The target was a DUF6362 domain-containing protein from Gammaproteobacteria.

Target sequence: MAKWTAEQVAQRFEECVTTLRKLPGERSLGYASYWPEIRYEPRELARQEPGPLRLKATPEQVTRMEETLSWISWVNRGERRLIWLRAYRTPWRAISRETGFPKTSAQRYWEGALLKIARRLAEEQVSA

Starting minibinder: SNAQMENDLNGKDTPASRRRMRRIIRILKVLMRLLRENIGTGKMSRRKTLAVIAGIKSGIHYLMTEDPN

Predicted complex (target, then binder):
């Protein structure tokens, strides 16, 4: 039975970002735009065919991403914002500037959100 | 203060917003399962695969920003 730590939870969100970057499309989601831009409609970028679309992401990476996203419903909006910004490795200085919160306060709130998820995961394992 | 930070961060976190969030997550899980089942199999066309990926990226962007555009 795996024991979840705040560090392990954070690493899974970072892994989600890595998996997303392996998917074709516009430039990867990242800190360069505080909130990543969205393409409205997929582009058939290489209409010159080759065969089936070749993906770098594996089925297991997608499974792990799906599992991690289910945890998002356990935290509130502010907690989600910090979790995703850190998953994109947004520097704490940039987070503090954009949110207006002192760096240490944001870090504490972020760590608390991760612990909330870890606690919930431990509870889910017991009830299973 | 910490209380003010929480209020500012959660200023738009309403019951309706949370309900919409859960629906988006549910849709994302469907899209991810479709993608996962197609990786390496070729069952889904190139166009459909790119559309599913665009949907996944769009939904995650919504989760990050809650900007319905």
């Amino acid at each position: 039975m795996a024991k979840w730590t705040a560090e392990q939870v954070a690493q899974r969100f970072e892994e989600c970002v890595t998996t997303l970057r392996k998917l074709p499309g516009e430039r990867s989601l990242g800190y360069a735009s505080y909130w990543p831009e969205i393409r409205y409609e997929p582009r058939e970028l290489a209409r010159q065919e080759p065969g089936p679309l070749r993906l770098k992401a594996t089925p297991e990476q997608v499974t792990r991403m799906e599992e991690t996203l289910s945890w998002i419903s356990w935290v509130n909006r502010g907690e989600r914002r910090l979790i995703w910004l850190r998953a994109y490795r947004t520097p704490w200085r940039a987070i503090s500037r954009e949110t207006g919160f002192p760096k240490t306060s944001a870090q504490r709130y972020w760590e608390g959100a991760l612990l909330k998820i870890a606690r919930r995961l431990a509870e889910e394992q017991v009830s299973a | 203060s910490n209380a003010q930070m929480e209020n500012d961060l959660n200023g738009k976190d309403t019951p309706a917003s949370r309900r919409r969030m859960r629906r988006i997550i549910r849709i994302l899980k469907v899209l991810m399962r479709l993608l996962r089942e197609n990786i390496g199999t070729g069952k889904m066309s190139r166009r459909k695969t790119l559309a599913v990926i665009a949907g996944i990226k769009s939904g995650i962007h919504y989760l990050m920003t809650e900007d319905p555009n």

All structures and binding outcomes here were predicted by modelling, not measured.

## Variant 1: I39F

I39F, in binder helix 2, had an essentially neutral predicted effect, so the starting design remained the running best. Isoleucine had rested against target L55, T58 and P59, and phenylalanine also reached A57 and V62. Some binder contacts elsewhere were lost, which may have offset the ring's wider coverage.

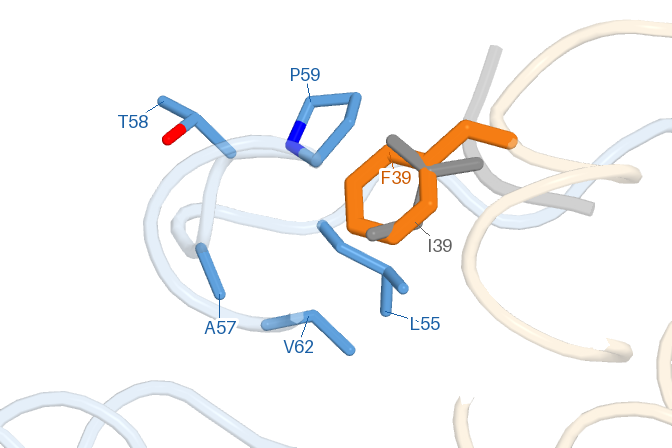
I39F beside target L55, A57, T58, P59 and V62, with the old side chain gray, the new one orange and target residues blue. Each close-up shows one of several predicted models, with close polar atoms joined by dashes; the discussion ignores those that don't recur across predictions.

## Variant 2: L35F/R36W

The helix 2 pair L35F/R36W was expected to hurt greatly and was dropped. Phenylalanine kept leucine's partners, target L23 and L55. Tryptophan still lay against target P59 and V62 but lacked arginine's hydrogen bond to T63 and salt bridge to E66. Losing those polar links was a likely cause, although neither replacement was tested alone.

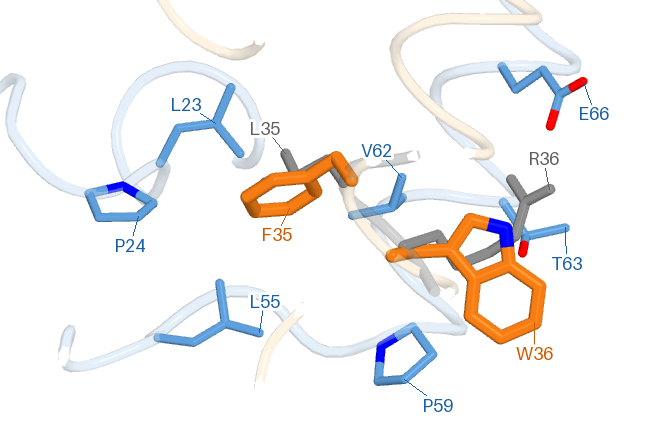
L35F/R36W with target L23, L55, P59, V62, T63 and E66.

## Variant 3: L63V/D67L

For L63V/D67L, the predicted effect was positive, and this variant became the running best. In helix 3, binder L63 had only grazed target L69 and R80, whereas valine settled against I72 and hydrogen-bonded to R80 through its own backbone. In the following loop, position 67 went from no lasting contact to brushing target R77. Binder M64 also gained target F13 and I72 while leaving W35, suggesting that the pair reseated the helix end.

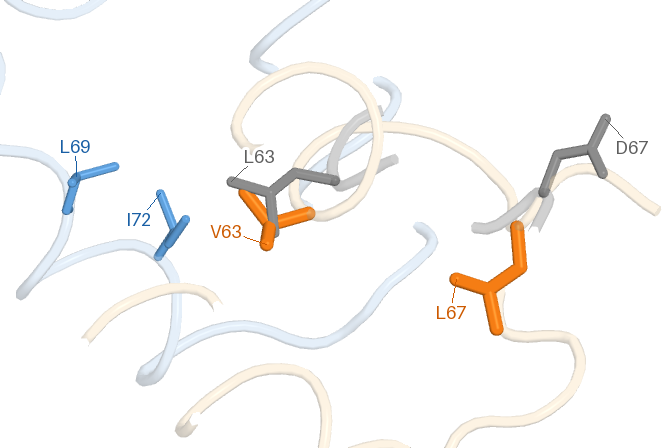
L63V/D67L with target L69 and I72.

## Variant 4: L9S

L9S, in helix 1, was expected to make little difference and was not kept. Leucine had touched target L82, T99, F101 and Y109, while the small, polar serine found no stable partner. Those contacts apparently contributed less than their extent suggested.

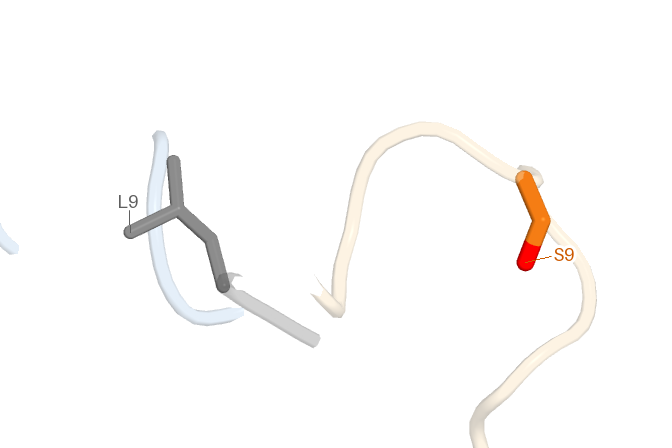
L9S, with the old binder overlaid on the new pose.

## Variant 5: I25L/G40R

I25L/G40R, both in helix 2, was expected to help and was carried into the running best. Position 25 touched target I72 before and after. Glycine 40 had no steady partner, but arginine lay against target P59. Added packing could explain the gain, as could the greater helix preference of both new residues, but their separate shares were unknown.

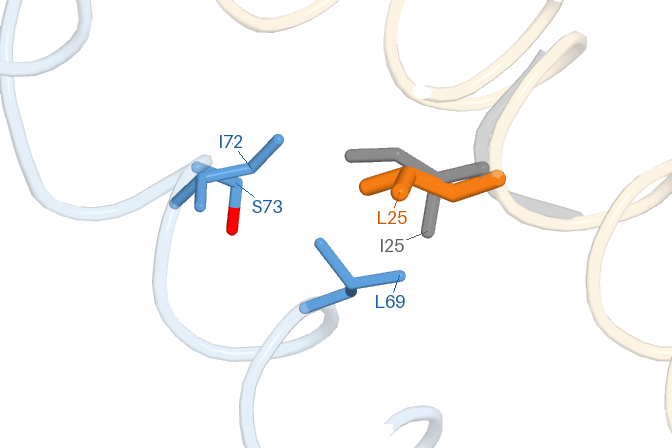
I25L near target L69, I72 and S73.

## Variant 6: E6R/L9P

The predicted effect of E6R/L9P was negligible, leaving the running best unchanged. In helix 1, binder E6 had touched target Y109, and binder L9 had touched target T99, F101 and Y109. Neither new residue held a contact. Proline usually disrupts helices, so its tolerance suggested that little depended on this stretch.

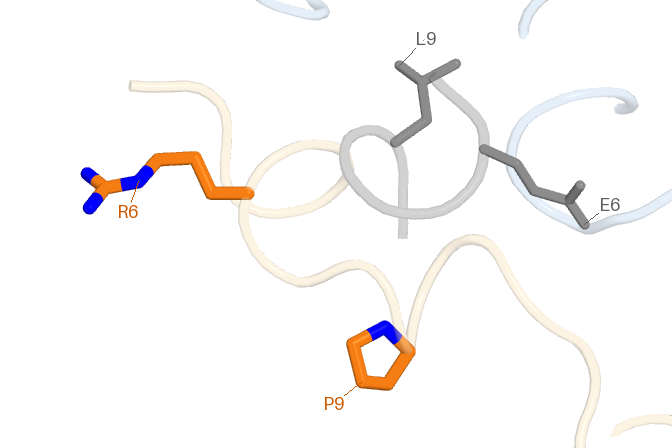
E6R/L9P, with the old binder superimposed on the new pose.

## Variant 7: R18E/I60T

R18E/I60T was expected neither to help nor to hurt and was set aside. In helix 2, glutamate lost arginine's hydrogen bond to the target S73 backbone. In helix 3, threonine kept isoleucine's contacts with target L69 and W84 and exchanged L20 for M65. The binder also shifted, and its D8 formed a salt bridge with target R77, possibly compensating.

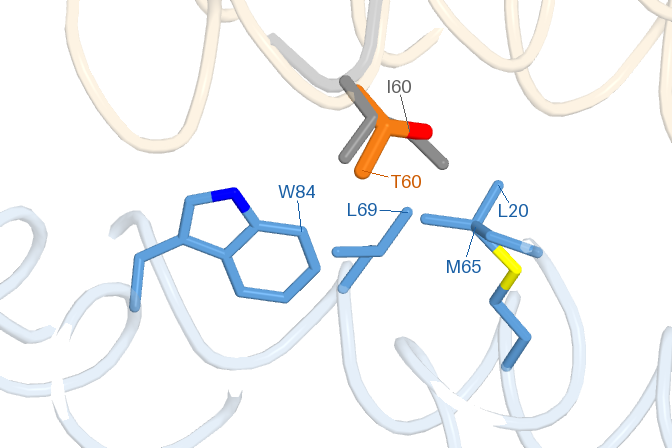
I60T among target L20, M65, L69 and W84.

## Variant 8: E6R/L9D

With E6R/L9D, predicted binding hardly changed, and the running best stood. Position 6 again lost target Y109, while aspartate gave up leucine's contacts with target T99, F101 and Y109 and merely skimmed R77. Even a charge appeared tolerable at this helix 1 position.

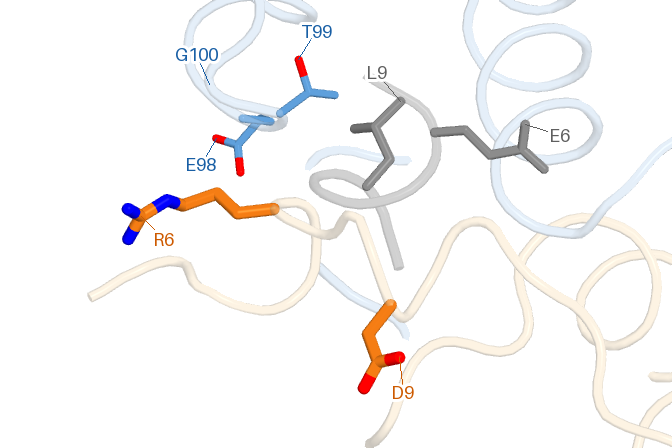
E6R/L9D near target E98, T99 and G100, with the old binder overlaid on the new pose.

## Variant 9: D13M

D13M, in the loop after helix 1, had a positive predicted effect and joined the running best. Aspartate had formed a salt bridge with target R80, whereas methionine only brushed S73, V75, N76 and R80. These light contacts did not explain the gain by themselves. The benefit may have been indirect, since binder N2 now met target G100 and F101, and binder M5 reached target G78.

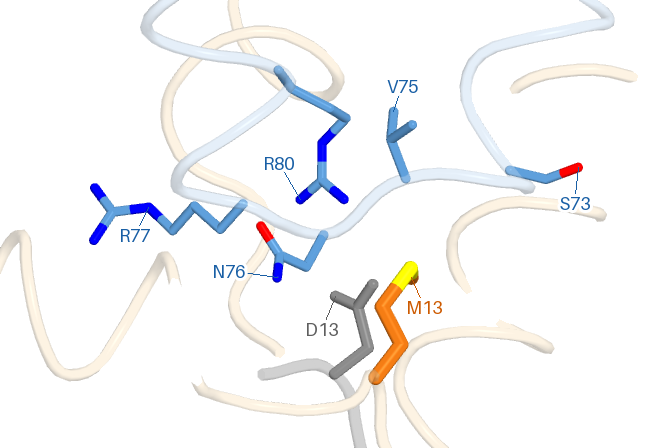
D13M beside target S73, V75, N76, R77 and R80.

## Variant 10: S58E/H61W

No appreciable effect was predicted for S58E/H61W in helix 3, and it was not adopted. Neither original residue had a lasting contact in the running best. Glutamate made none either, and tryptophan only grazed target Y31, so the extra bulk seemed to find little to grip.

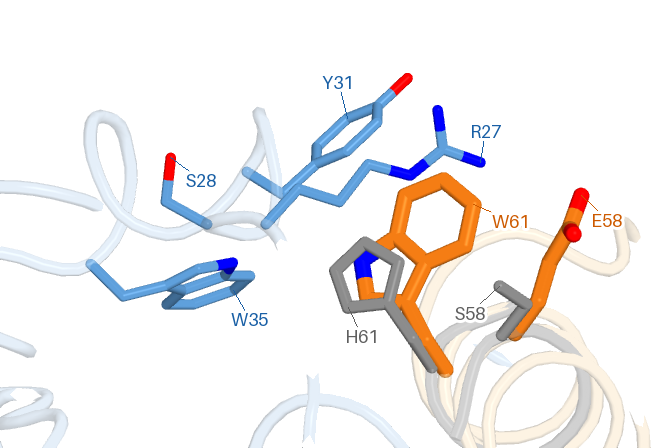
S58E/H61W with target R27, S28, Y31 and W35.

## Variant 11: L9D/R40K

L9D/R40K came out about level with the running best in predicted binding and was not retained. In helix 1, leucine had lain against target G78, E79, F101 and Y109. Aspartate instead formed salt bridges with target R77 and R81, perhaps an even trade of packing for charge pairing. In helix 2, lysine preserved arginine's contact with target P59, as suited another long, basic side chain.

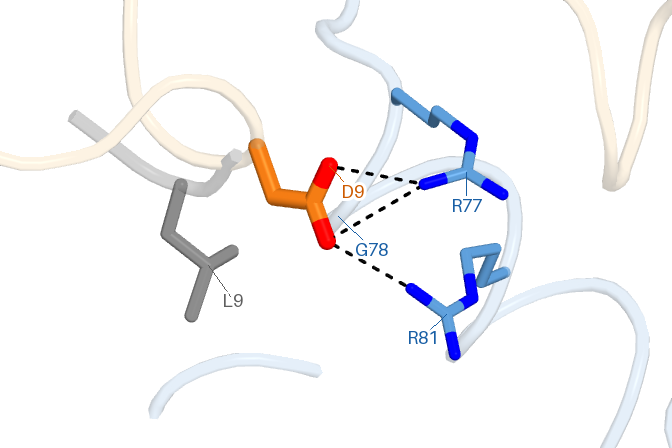
L9D near target R77, G78 and R81, with the old binder placed on the new pose.

## Variant 12: T49V/S58T

The helix 3 replacements T49V/S58T were expected to be neutral, and the running best stayed. Valine, similar in shape to threonine, kept target L53 but lost L55. Binder position 58 still had no regular partner. Making position 49 more hydrophobic brought no evident benefit in this pairing.

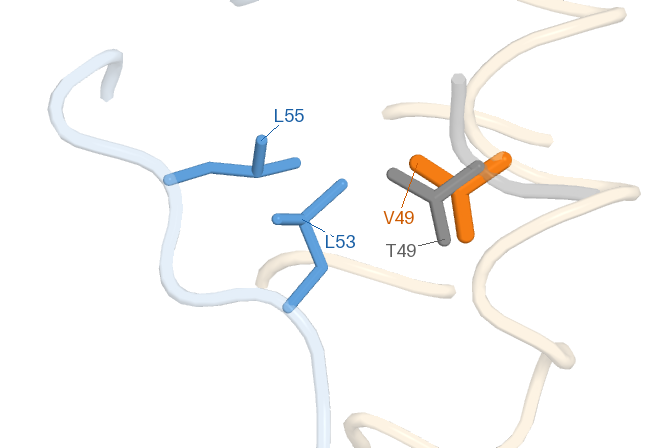
T49V next to target L53 and L55.

## Variant 13: S58P/I60S

For S58P/I60S, also in helix 3, the predicted effect was strongly negative, and the variant was discarded. Binder I60 had nestled among target L20, M65, L69 and W84, while binder S58 had no steady contact. The variant could not be placed reliably, so its contacts were unknown. Proline may have broken the helix, serine may have been too small and polar for that hydrophobic patch, or both.

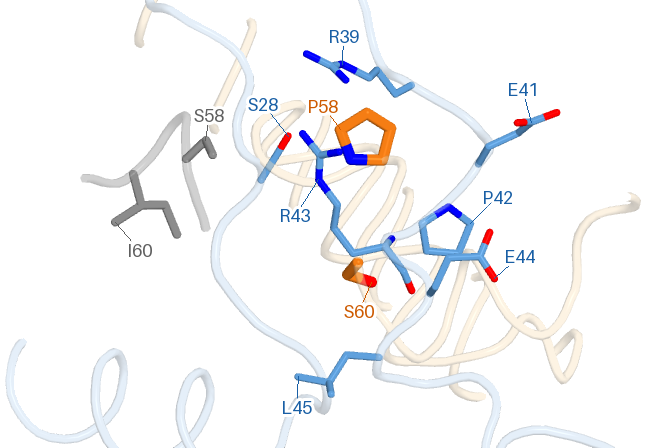
S58P/I60S overlaid on the earlier design's pose, with target S28, R39 and E41 through L45.

## Variant 14: D8Y/K57Q

D8Y/K57Q was expected to hurt severely and was rejected. In helix 1, aspartate had formed salt bridges with target R77 and R81, which tyrosine replaced with packing against G78, R81 and F101. In helix 3, lysine had hydrogen-bonded to the backbone of target L23 and P24, whereas glutamine touched target Y40 in a shifted pose. Either loss of polar contacts could have unseated the binder.

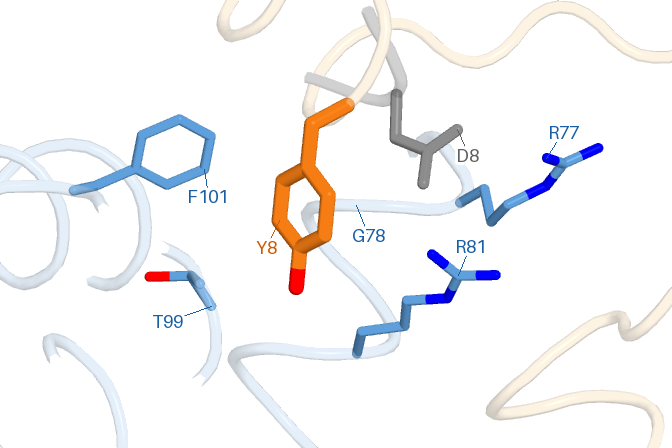
D8Y with target R77, G78, R81, T99 and F101.

## Variant 15: G59W/E66D

G59W/E66D, in helix 3, had little predicted effect and did not displace the running best. Position 59 made no lasting contact as glycine or tryptophan, and either acid at binder position 66 only skimmed target R77. Both positions seemed peripheral.

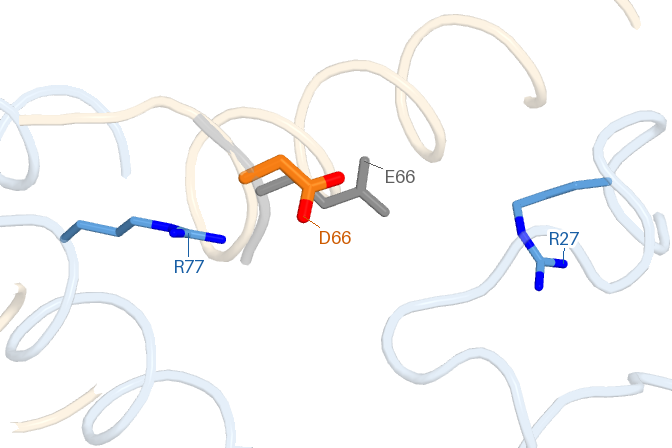
Binder E66D with target R27 and R77.

## Variant 16: R20H/P68G

The predicted effect of R20H/P68G was neutral, so neither replacement was kept. Binder position 20, in helix 2, had no stable partner before or after. In the terminal loop, glycine brushed target R77 and R80 just as proline had, consistent with the unchanged outcome.

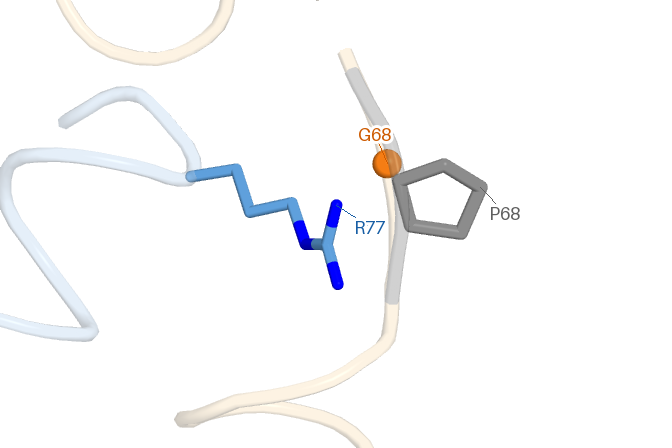
P68G near target R77.

## The final design

The overall best was variant 9, carrying D13M/I25L/G40R/L63V/D67L. It was predicted to bind far better than the start, with a confidently modelled interface.

Final sequence: SNAQMENDLNGKMTPASRRRMRRILRILKVLMRLLRENIRTGKMSRRKTLAVIAGIKSGIHYVMTELPN

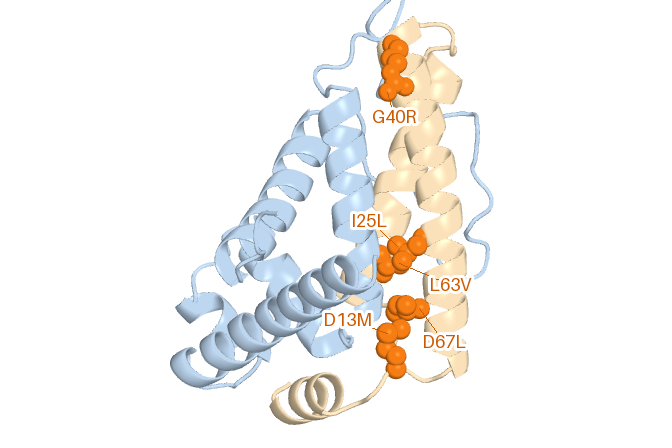
The final complex, with the target pale blue, the binder pale orange and side chains differing from the start as orange spheres.

## What the predictions favored

The predictions favored a hydrophobic face on binder helices 2 and 3. Binder L25, M32, L35 and I39 covered target L69, M65, V62 and L55, and binder L50 and I53 met target P24. Binder I60, V63 and M64 occupied the patch around target L69, I72 and W84. Moderately sized nonpolar side chains sufficed, with threonine tolerated at 60 and nothing gained from a ring at 39.

Around this face, the favored designs kept charged residues: binder R36 for target E66, binder K57 for the backbone of target L23 and P24, and binder D8 for target R77 and R81. Methionine at binder position 13 was favored on its own, while L63V/D67L and I25L/G40R were supported only as pairs. Binder position 9 accepted very different side chains.

The changes to avoid were aromatics at binder positions 35 and 36, proline at 58 with serine at 60, and tyrosine at 8 with glutamine at 57. Each large predicted loss came from a pair, so no single replacement could be blamed.